A phenylalanine on a loop just past the end of a helix marks this site on ClpS, the ATP-dependent Clp protease adapter protein from Rhizobium. The binder is a nanobody, numbered sequentially along its chain. All structures and binding effects here are computed, so however plausible, they remain unmeasured predictions.

Target: MSENTTVKPTTKAKPKLERPKLYKVILLNDDYTPREFVTIVLKSVFRMSAEAGHRVMMTAHRMGLAVVVVCAKDIAETKAKEAVDLAKEAGFPLMFITEPEE

Starting nanobody: QVQLQESGGGLVQAGGSLRLSCAASERLSLDLIVGWFRQAPGREREFLAQISLRIGYTYYAESVKDRTTISRDNAKNTVYLEMNNLNADDTGIYFCAARDINRGRGNLDPEYWGQGTQVTVSS

Structure prediction before any mutation:
Amino acid sequence: MSENTTVKPTTKAKPKLERPKLYKVILLNDDYTPREFVTIVLKSVFRMSAEAGHRVMMTAHRMGLAVVVVCAKDIAETKAKEAVDLAKEAGFPLMFITEPEE
Amino acid sequence: QVQLQESGGGLVQAGGSLRLSCAASERLSLDLIVGWFRQAPGREREFLAQISLRIGYTYYAESVKDRTTISRDNAKNTVYLEMNNLNADDTGIYFCAARDINRGRGNLDPEYWGQGTQVTVSS
Repeated sequence: MSENTTVKPTTKAKPKLERPKLYKVILLNDDYTPREFVTIVLKSVFRMSAEAGHRVMMTAHRMGLAVVVVCAKDIAETKAKEAVDLAKEAGFPLMFITEPEE
Repeated sequence: QVQLQESGGGLVQAGGSLRLSCAASERLSLDLIVGWFRQAPGREREFLAQISLRIGYTYYAESVKDRTTISRDNAKNTVYLEMNNLNADDTGIYFCAARDINRGRGNLDPEYWGQGTQVTVSS
């Protein structure tokens, strides 16, 4: 995080109750996980429609990665872990990571 | 240590079906991926199918996908392979194998192997 403005104390009137720190959940491409399984994870863990899931999967295939969802940190980390655990239990190395949104 | 034993091999007519069993000497951990491989004479061992014991997800080699079913019976501590429409190219030794979900990557790194069971398809 840049400390440009965050190192300065803010006035009490400036800081609001709303400081949502949003995080991206990112799907990483791999050469082992079947595409049909990727779609299952996107639907079951992230509640994506078939069309959205296919688009995310194809983006990851073409670009090496794709943003799945942007949400609160706790939710992003929980969903990423659920997806990775599901893939592991199915026998695949499918990976989801989280990053802050800038 | 997991000990795996295949059964159900033998002589089968072309066009027929096989059903192989893979039994463990003790209760299999749900953290295992169990798979079937085969080896024809003079060829390398080839992956056929795998199943996750915890969630039941199945995955098949494309070459056999349309005529092969892998299944599990966790209560009997057994995994099954069924294959239909056999031909001479299906002759070989069939192996059951397993790996922990925390070890290896995909179907190419089993930790435990059975001794194999011979399947011979008569023409």

The target's Phe92 lies between Gly91 and Pro93, following helical Lys88, Glu89 and Ala90, with Pro34 and Phe37 nearby. The nanobody meets this surface with all three CDR loops. Each variant is made from the incumbent, the best design so far, and compared with it.

Changing the binder's Ile55 to Gly makes the modelled interface deteriorate sharply. This CDR2 isoleucine rests against the target's Glu89 and Ala90, and without it no reliable pose emerges. Glycine removes the nonpolar cover over the helix end and may also loosen the loop.

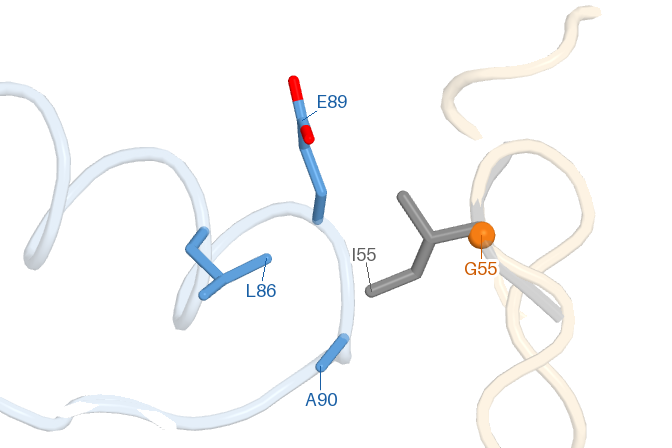
Ile55 to Gly, overlaid on the earlier pose near target Leu86, Glu89 and Ala90, with the old side chain gray, the new residue orange and the target blue. Each close-up shows one of several predicted models, with close polar atoms joined by dashes; the text counts only contacts that most of the models share.

Tyr57 to Met, also in CDR2, comes out behind in the prediction. The tyrosine lies against the target's Phe37, Ala90 and Phe92, while the methionine variant's placement is uncertain. A flexible chain, though hydrophobic, probably fits this aromatic patch less well than a flat ring.

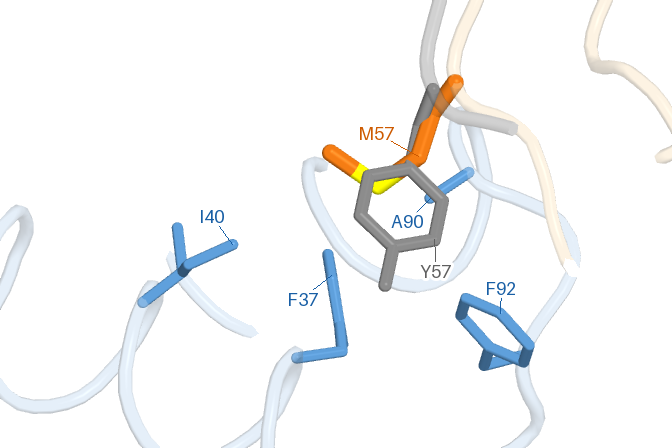
Tyr57 to Met beside target Phe37, Ile40, Ala90 and Phe92.

In CDR1, Ile33 to Ser is computed to be strongly unfavorable. Isoleucine covers the target's Gly91, whose lack of a side chain lets a partner approach the backbone closely. Small, polar serine presumably leaves that space unfilled, and the pose becomes doubtful.

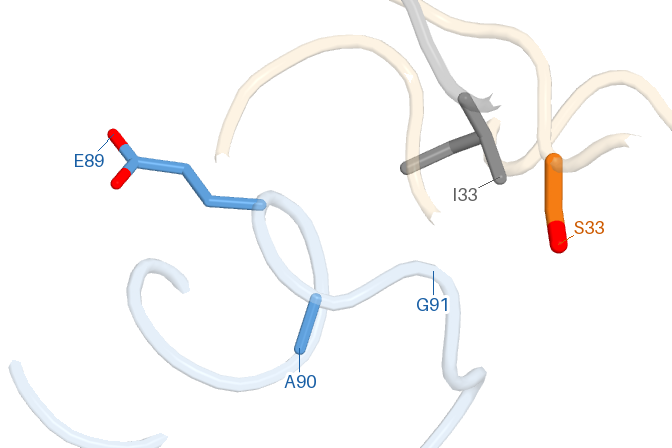
Ile33 to Ser beside target Glu89, Ala90 and Gly91.

With Leu30 to Ser in CDR1 and Asp100 to Asn in CDR3, the modelled interface improves. Neither position touches the target consistently, before or after, but the binder's Arg54 gains a salt bridge to target Glu89. The effect seems indirect and cannot be assigned to either mutation. Both are carried into the new incumbent.

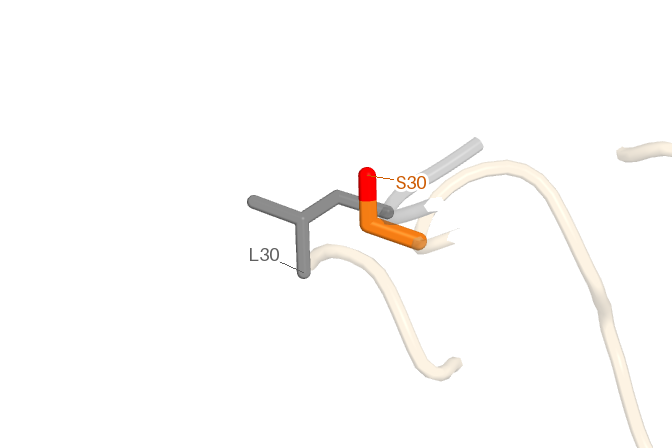
Leu30 to Ser, with no target residue close enough to draw.

Tyr57 to Lys, Tyr59 to Asp and Ile101 to Phe together fall far behind in the prediction. No dependable pose remains. Charges replace both CDR2 rings, including the one against target Pro34 and Phe92, a likely mismatch for this nonpolar patch. Ile101 in CDR3 only grazes target Lys88 and Glu89 beforehand, and its share is unknown.

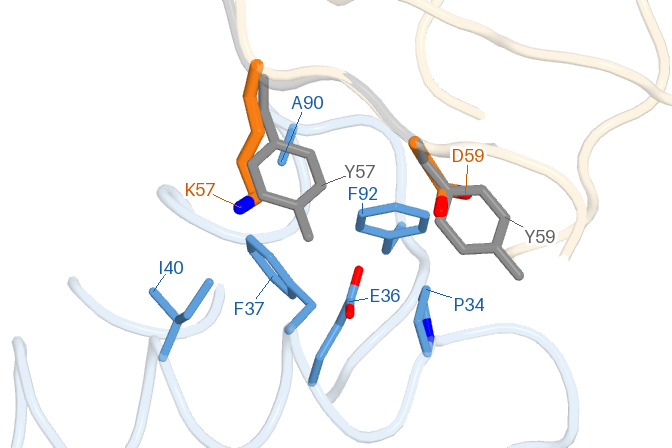
Tyr57 to Lys and Tyr59 to Asp on the earlier pose, near target Pro34, Phe37 and Phe92.

Arg105 to Lys in CDR3 leaves the modelled interface about level. Arginine brushes the target's Tyr32, whereas lysine settles against Pro93. The swap keeps a long, positive side chain and brings no net gain, so the incumbent stays.

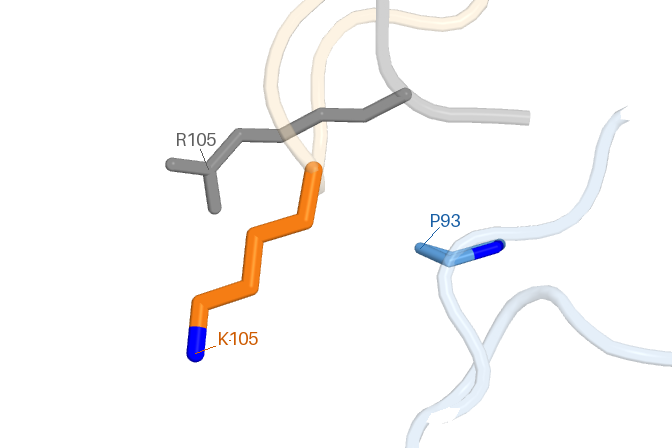
Arg105 to Lys beside target Pro93.

Three CDR2 mutations, Gln50 to Tyr, Arg54 to Lys and Tyr59 to Phe, are computed to be highly unfavorable together. The model cannot place this variant with confidence. Gln50 sits just within reach of target Ala90, Gly91 and Phe92, where a ring might crowd the interface. The other swaps are conservative, but alter the partners of target Glu89 and of Pro34 and Phe92, so the cause is unresolved.

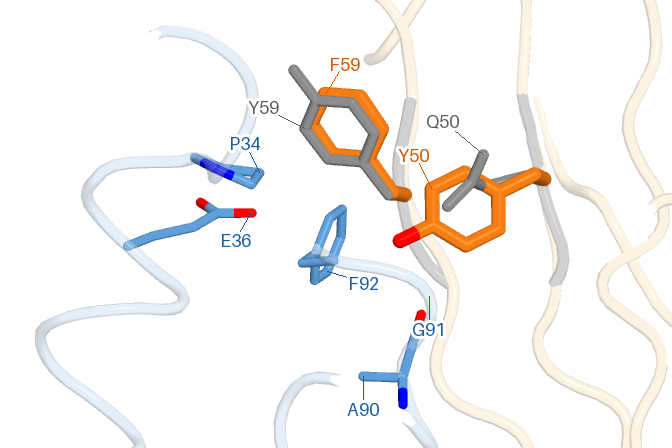
Gln50 to Tyr and Tyr59 to Phe on the earlier pose, near target Pro34, Ala90, Gly91 and Phe92.

When Tyr57 to Gly is paired with Asn102 to Ser, the modelled interface deteriorates severely. The pose is no longer well defined. Losing the whole ring over target Phe37 and Phe92 is the likelier cause, since Asn102 in CDR3 only skims target Lys88.

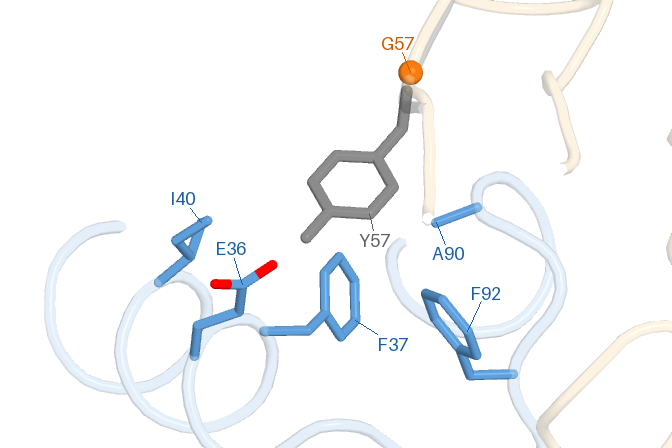
Tyr57 to Gly on the earlier pose, near target Phe37, Ala90 and Phe92.

Arg99 to His with Ile101 to Thr, both in CDR3, comes out far behind in the prediction. Arginine lies against target Gly91 and hydrogen-bonds to its backbone, whereas the shorter histidine hardly reaches it. Threonine keeps isoleucine's faint contacts, and binder Arg54 loses its salt bridge. The missing backbone bond is a plausible cause, though it is not tested alone.

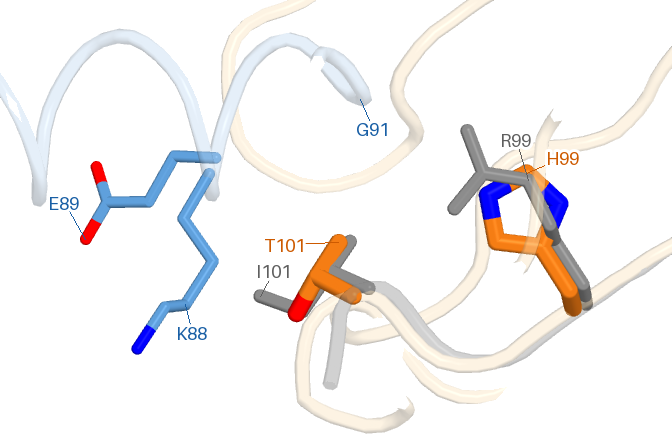
Arg99 to His and Ile101 to Thr beside target Lys88, Glu89 and Gly91.

Ser52 to Phe in CDR2 is computed to be very unfavorable. Serine tucks against target Ala90 and hydrogen-bonds to the backbone of Glu89. Phenylalanine cannot supply that bond and is probably too large for the space, consistent with the absence of a credible pose.

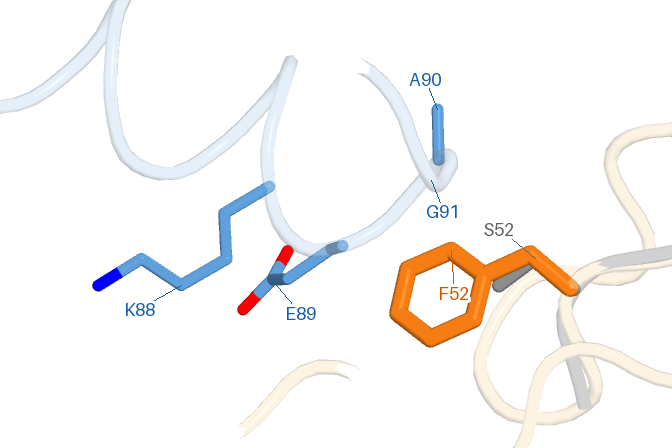
Ser52 to Phe on the earlier pose, near target Lys88, Glu89, Ala90 and Gly91.

Under Tyr57 to Pro and Tyr59 to Ser, the modelled interface deteriorates greatly. Both rings that meet target Phe92 are gone, and the docking becomes uncertain. Neither replacement offers comparable surface, and proline may also distort the CDR2 backbone.

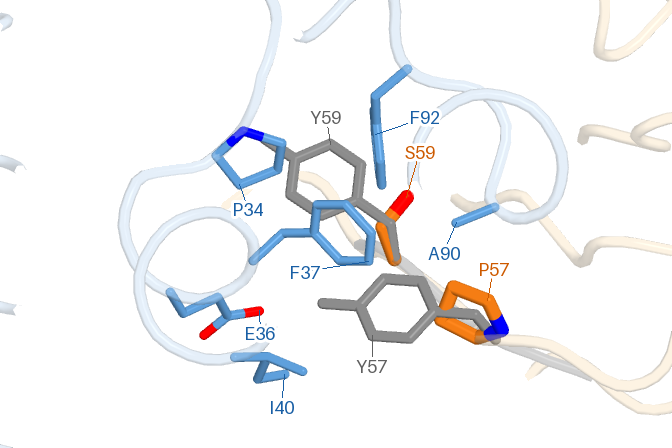
Tyr57 to Pro and Tyr59 to Ser on the earlier pose, near target Pro34, Phe37 and Phe92.

Combining Tyr57 to Asn, Asn102 to Gly and Gly106 to Ser puts the variant far behind in the prediction. It has no settled pose. The two CDR3 positions touch the target only lightly, at Lys88 and at Gly91 and Pro93 respectively, so suspicion falls mainly on the short, polar asparagine facing the target's phenylalanines.

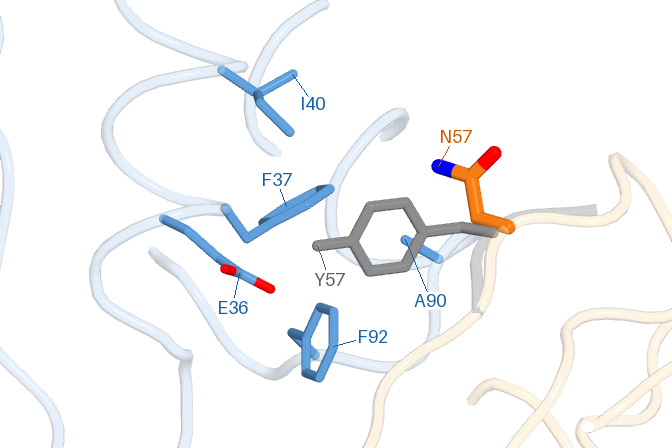
Tyr57 to Asn on the earlier pose, near target Phe37, Ala90 and Phe92.

Gln50 to Leu alone is computed to be strongly unfavorable. No trustworthy pose is found, and glutamine's marginal contacts with target Ala90, Gly91 and Phe92 do not explain so large a loss. Its slim shape or polar tip may matter in a way that neither leucine nor tyrosine reproduces.

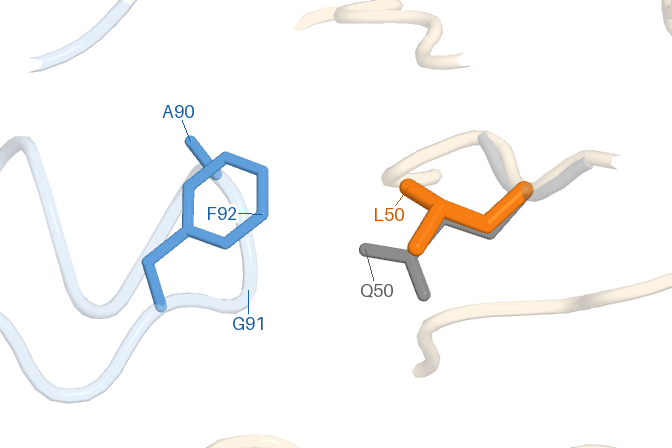
Gln50 to Leu on the earlier pose, near target Ala90, Gly91 and Phe92.

With Tyr57 to Phe, Asn102 to Asp and Gly106 to Met, the modelled interface deteriorates markedly. Phenylalanine preserves the ring's contacts with target Phe37, Ala90 and Phe92. Both CDR3 positions lose their light contacts, while binder Arg105 moves onto target Pro93. A disturbed CDR3 or the missing hydroxyl could be responsible, but the contacts do not decide it.

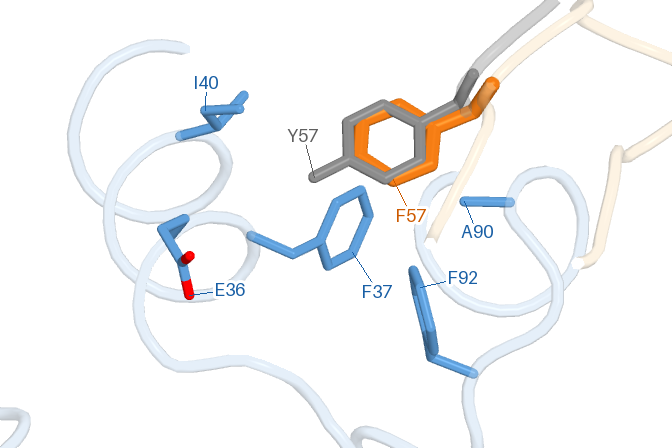
Tyr57 to Phe beside target Phe37, Ile40, Ala90 and Phe92.

Ile101 to Gln comes out roughly even in the prediction. Glutamine rests more firmly on target Lys88, binder Arg105 reaches target Pro93 and Met95, and the backbone of binder Gly106 hydrogen-bonds to target Tyr32. Binder Arg54 loses its salt bridge, however, so gains and losses may cancel. The mutation is not kept.

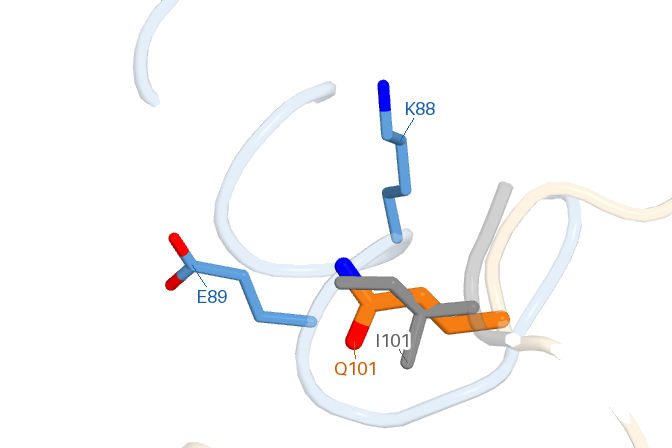
Ile101 to Gln beside target Lys88 and Glu89.

Asp109 to Gln in CDR3 is computed to be favorable. Neither residue makes a steady target contact, yet binder Asn102 now hydrogen-bonds to target Lys88, and binder Arg105 lies against target Pro93 and bonds to its backbone. Removing the charge may let the loop settle closer to the target. This variant becomes the incumbent.

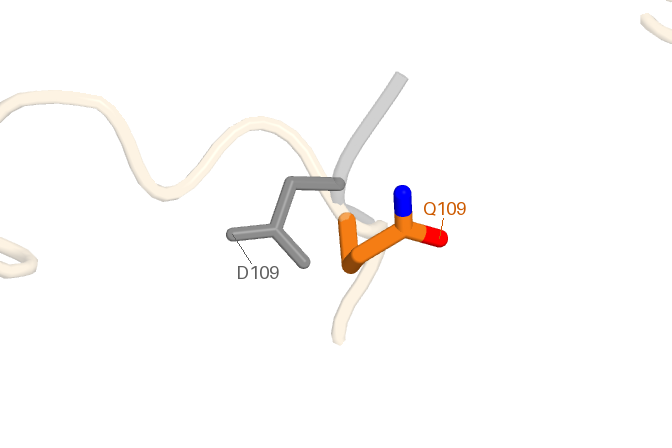
Asp109 to Gln, with no target residue close enough to draw.

Leu32 to Tyr, Arg54 to Lys and Gly106 to Leu together come out ahead in the prediction. The binder's new Tyr32 in CDR1, like the leucine, has no lasting target contact. Lys54 still leans on target Glu89 but lacks the salt bridge, which therefore seems dispensable. Leu106 turns a glancing contact with target Pro93 into nonpolar packing, a possible source of the gain, though no mutation is isolated. All three are carried forward.

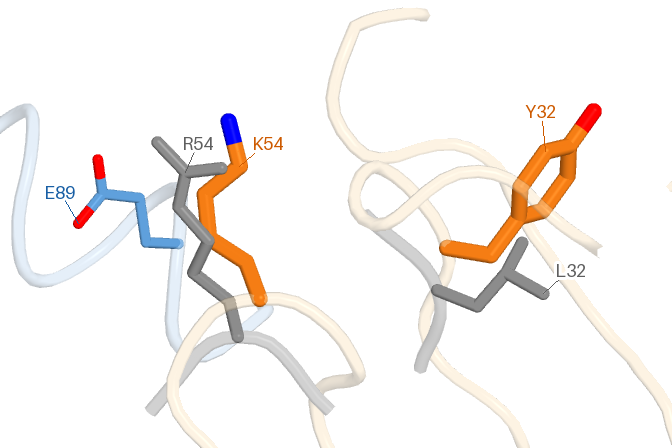
Arg54 to Lys and Leu32 to Tyr, with target Glu89 drawn.

After Ile33 to Leu and Tyr59 to Arg, the modelled interface deteriorates steeply. The variant cannot be positioned reliably. Leucine changes the branching over target Gly91, and arginine puts a charge where a ring met target Pro34 and Phe92. Either could spoil the fit.

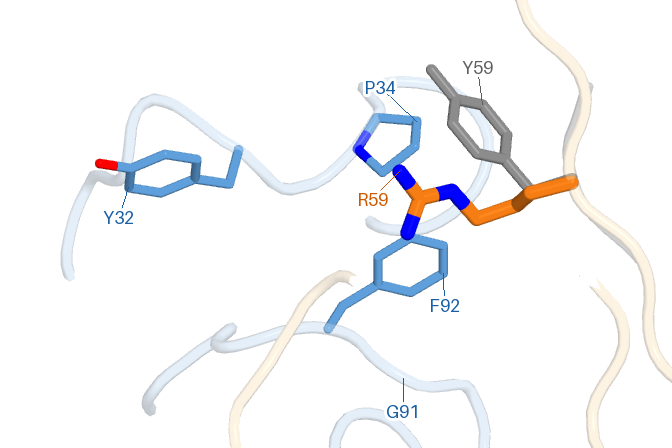
Tyr59 to Arg on the earlier pose, near target Tyr32, Pro34, Gly91 and Phe92.

The best design overall carries Leu30 to Ser, Leu32 to Tyr, Arg54 to Lys, Asp100 to Asn, Gly106 to Leu and Asp109 to Gln. It comes out far ahead of the start in the prediction, with a confidently modelled interface.

Final nanobody: QVQLQESGGGLVQAGGSLRLSCAASERLSSDYIVGWFRQAPGREREFLAQISLKIGYTYYAESVKDRTTISRDNAKNTVYLEMNNLNADDTGIYFCAARNINRGRLNLQPEYWGQGTQVTVSS

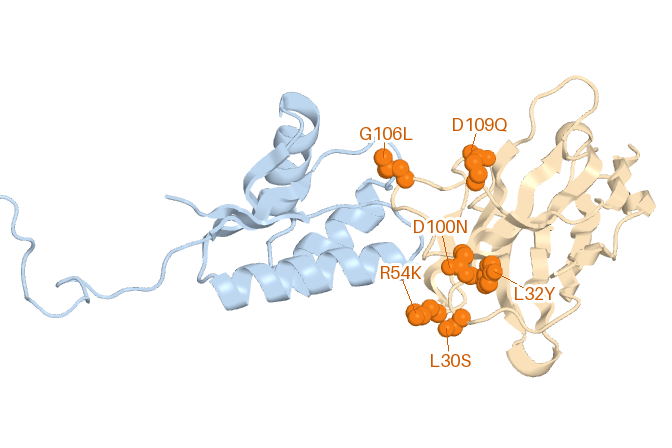
The final complex, with the target pale blue, the binder pale orange and side chains that differ from the start as orange spheres.

The predictions favor a binder that keeps aromatic rings, here Tyr57 and Tyr59, over the target's Pro34, Phe37, Ile40 and Phe92. Around the helix end, they favor the binder's branched, nonpolar Ile33 and Ile55, glutamine at 50, a small Ser52 bonding to the backbone of target Glu89, and a long Arg99 reaching that of Gly91. CDR3 has more latitude. The best design uses Asn102 to bond with target Lys88, and Arg105, Leu106 and Leu108 to cover target Pro93 and neighboring Met95 and Tyr32, with neutral amides replacing the aspartates at binder positions 100 and 109. The changes to avoid, by these predictions, are shrinking the binder's side chains at 33 or 55, adding bulk at 52, replacing Gln50 with a hydrophobic residue, and trading the CDR2 rings for small, flexible or charged side chains.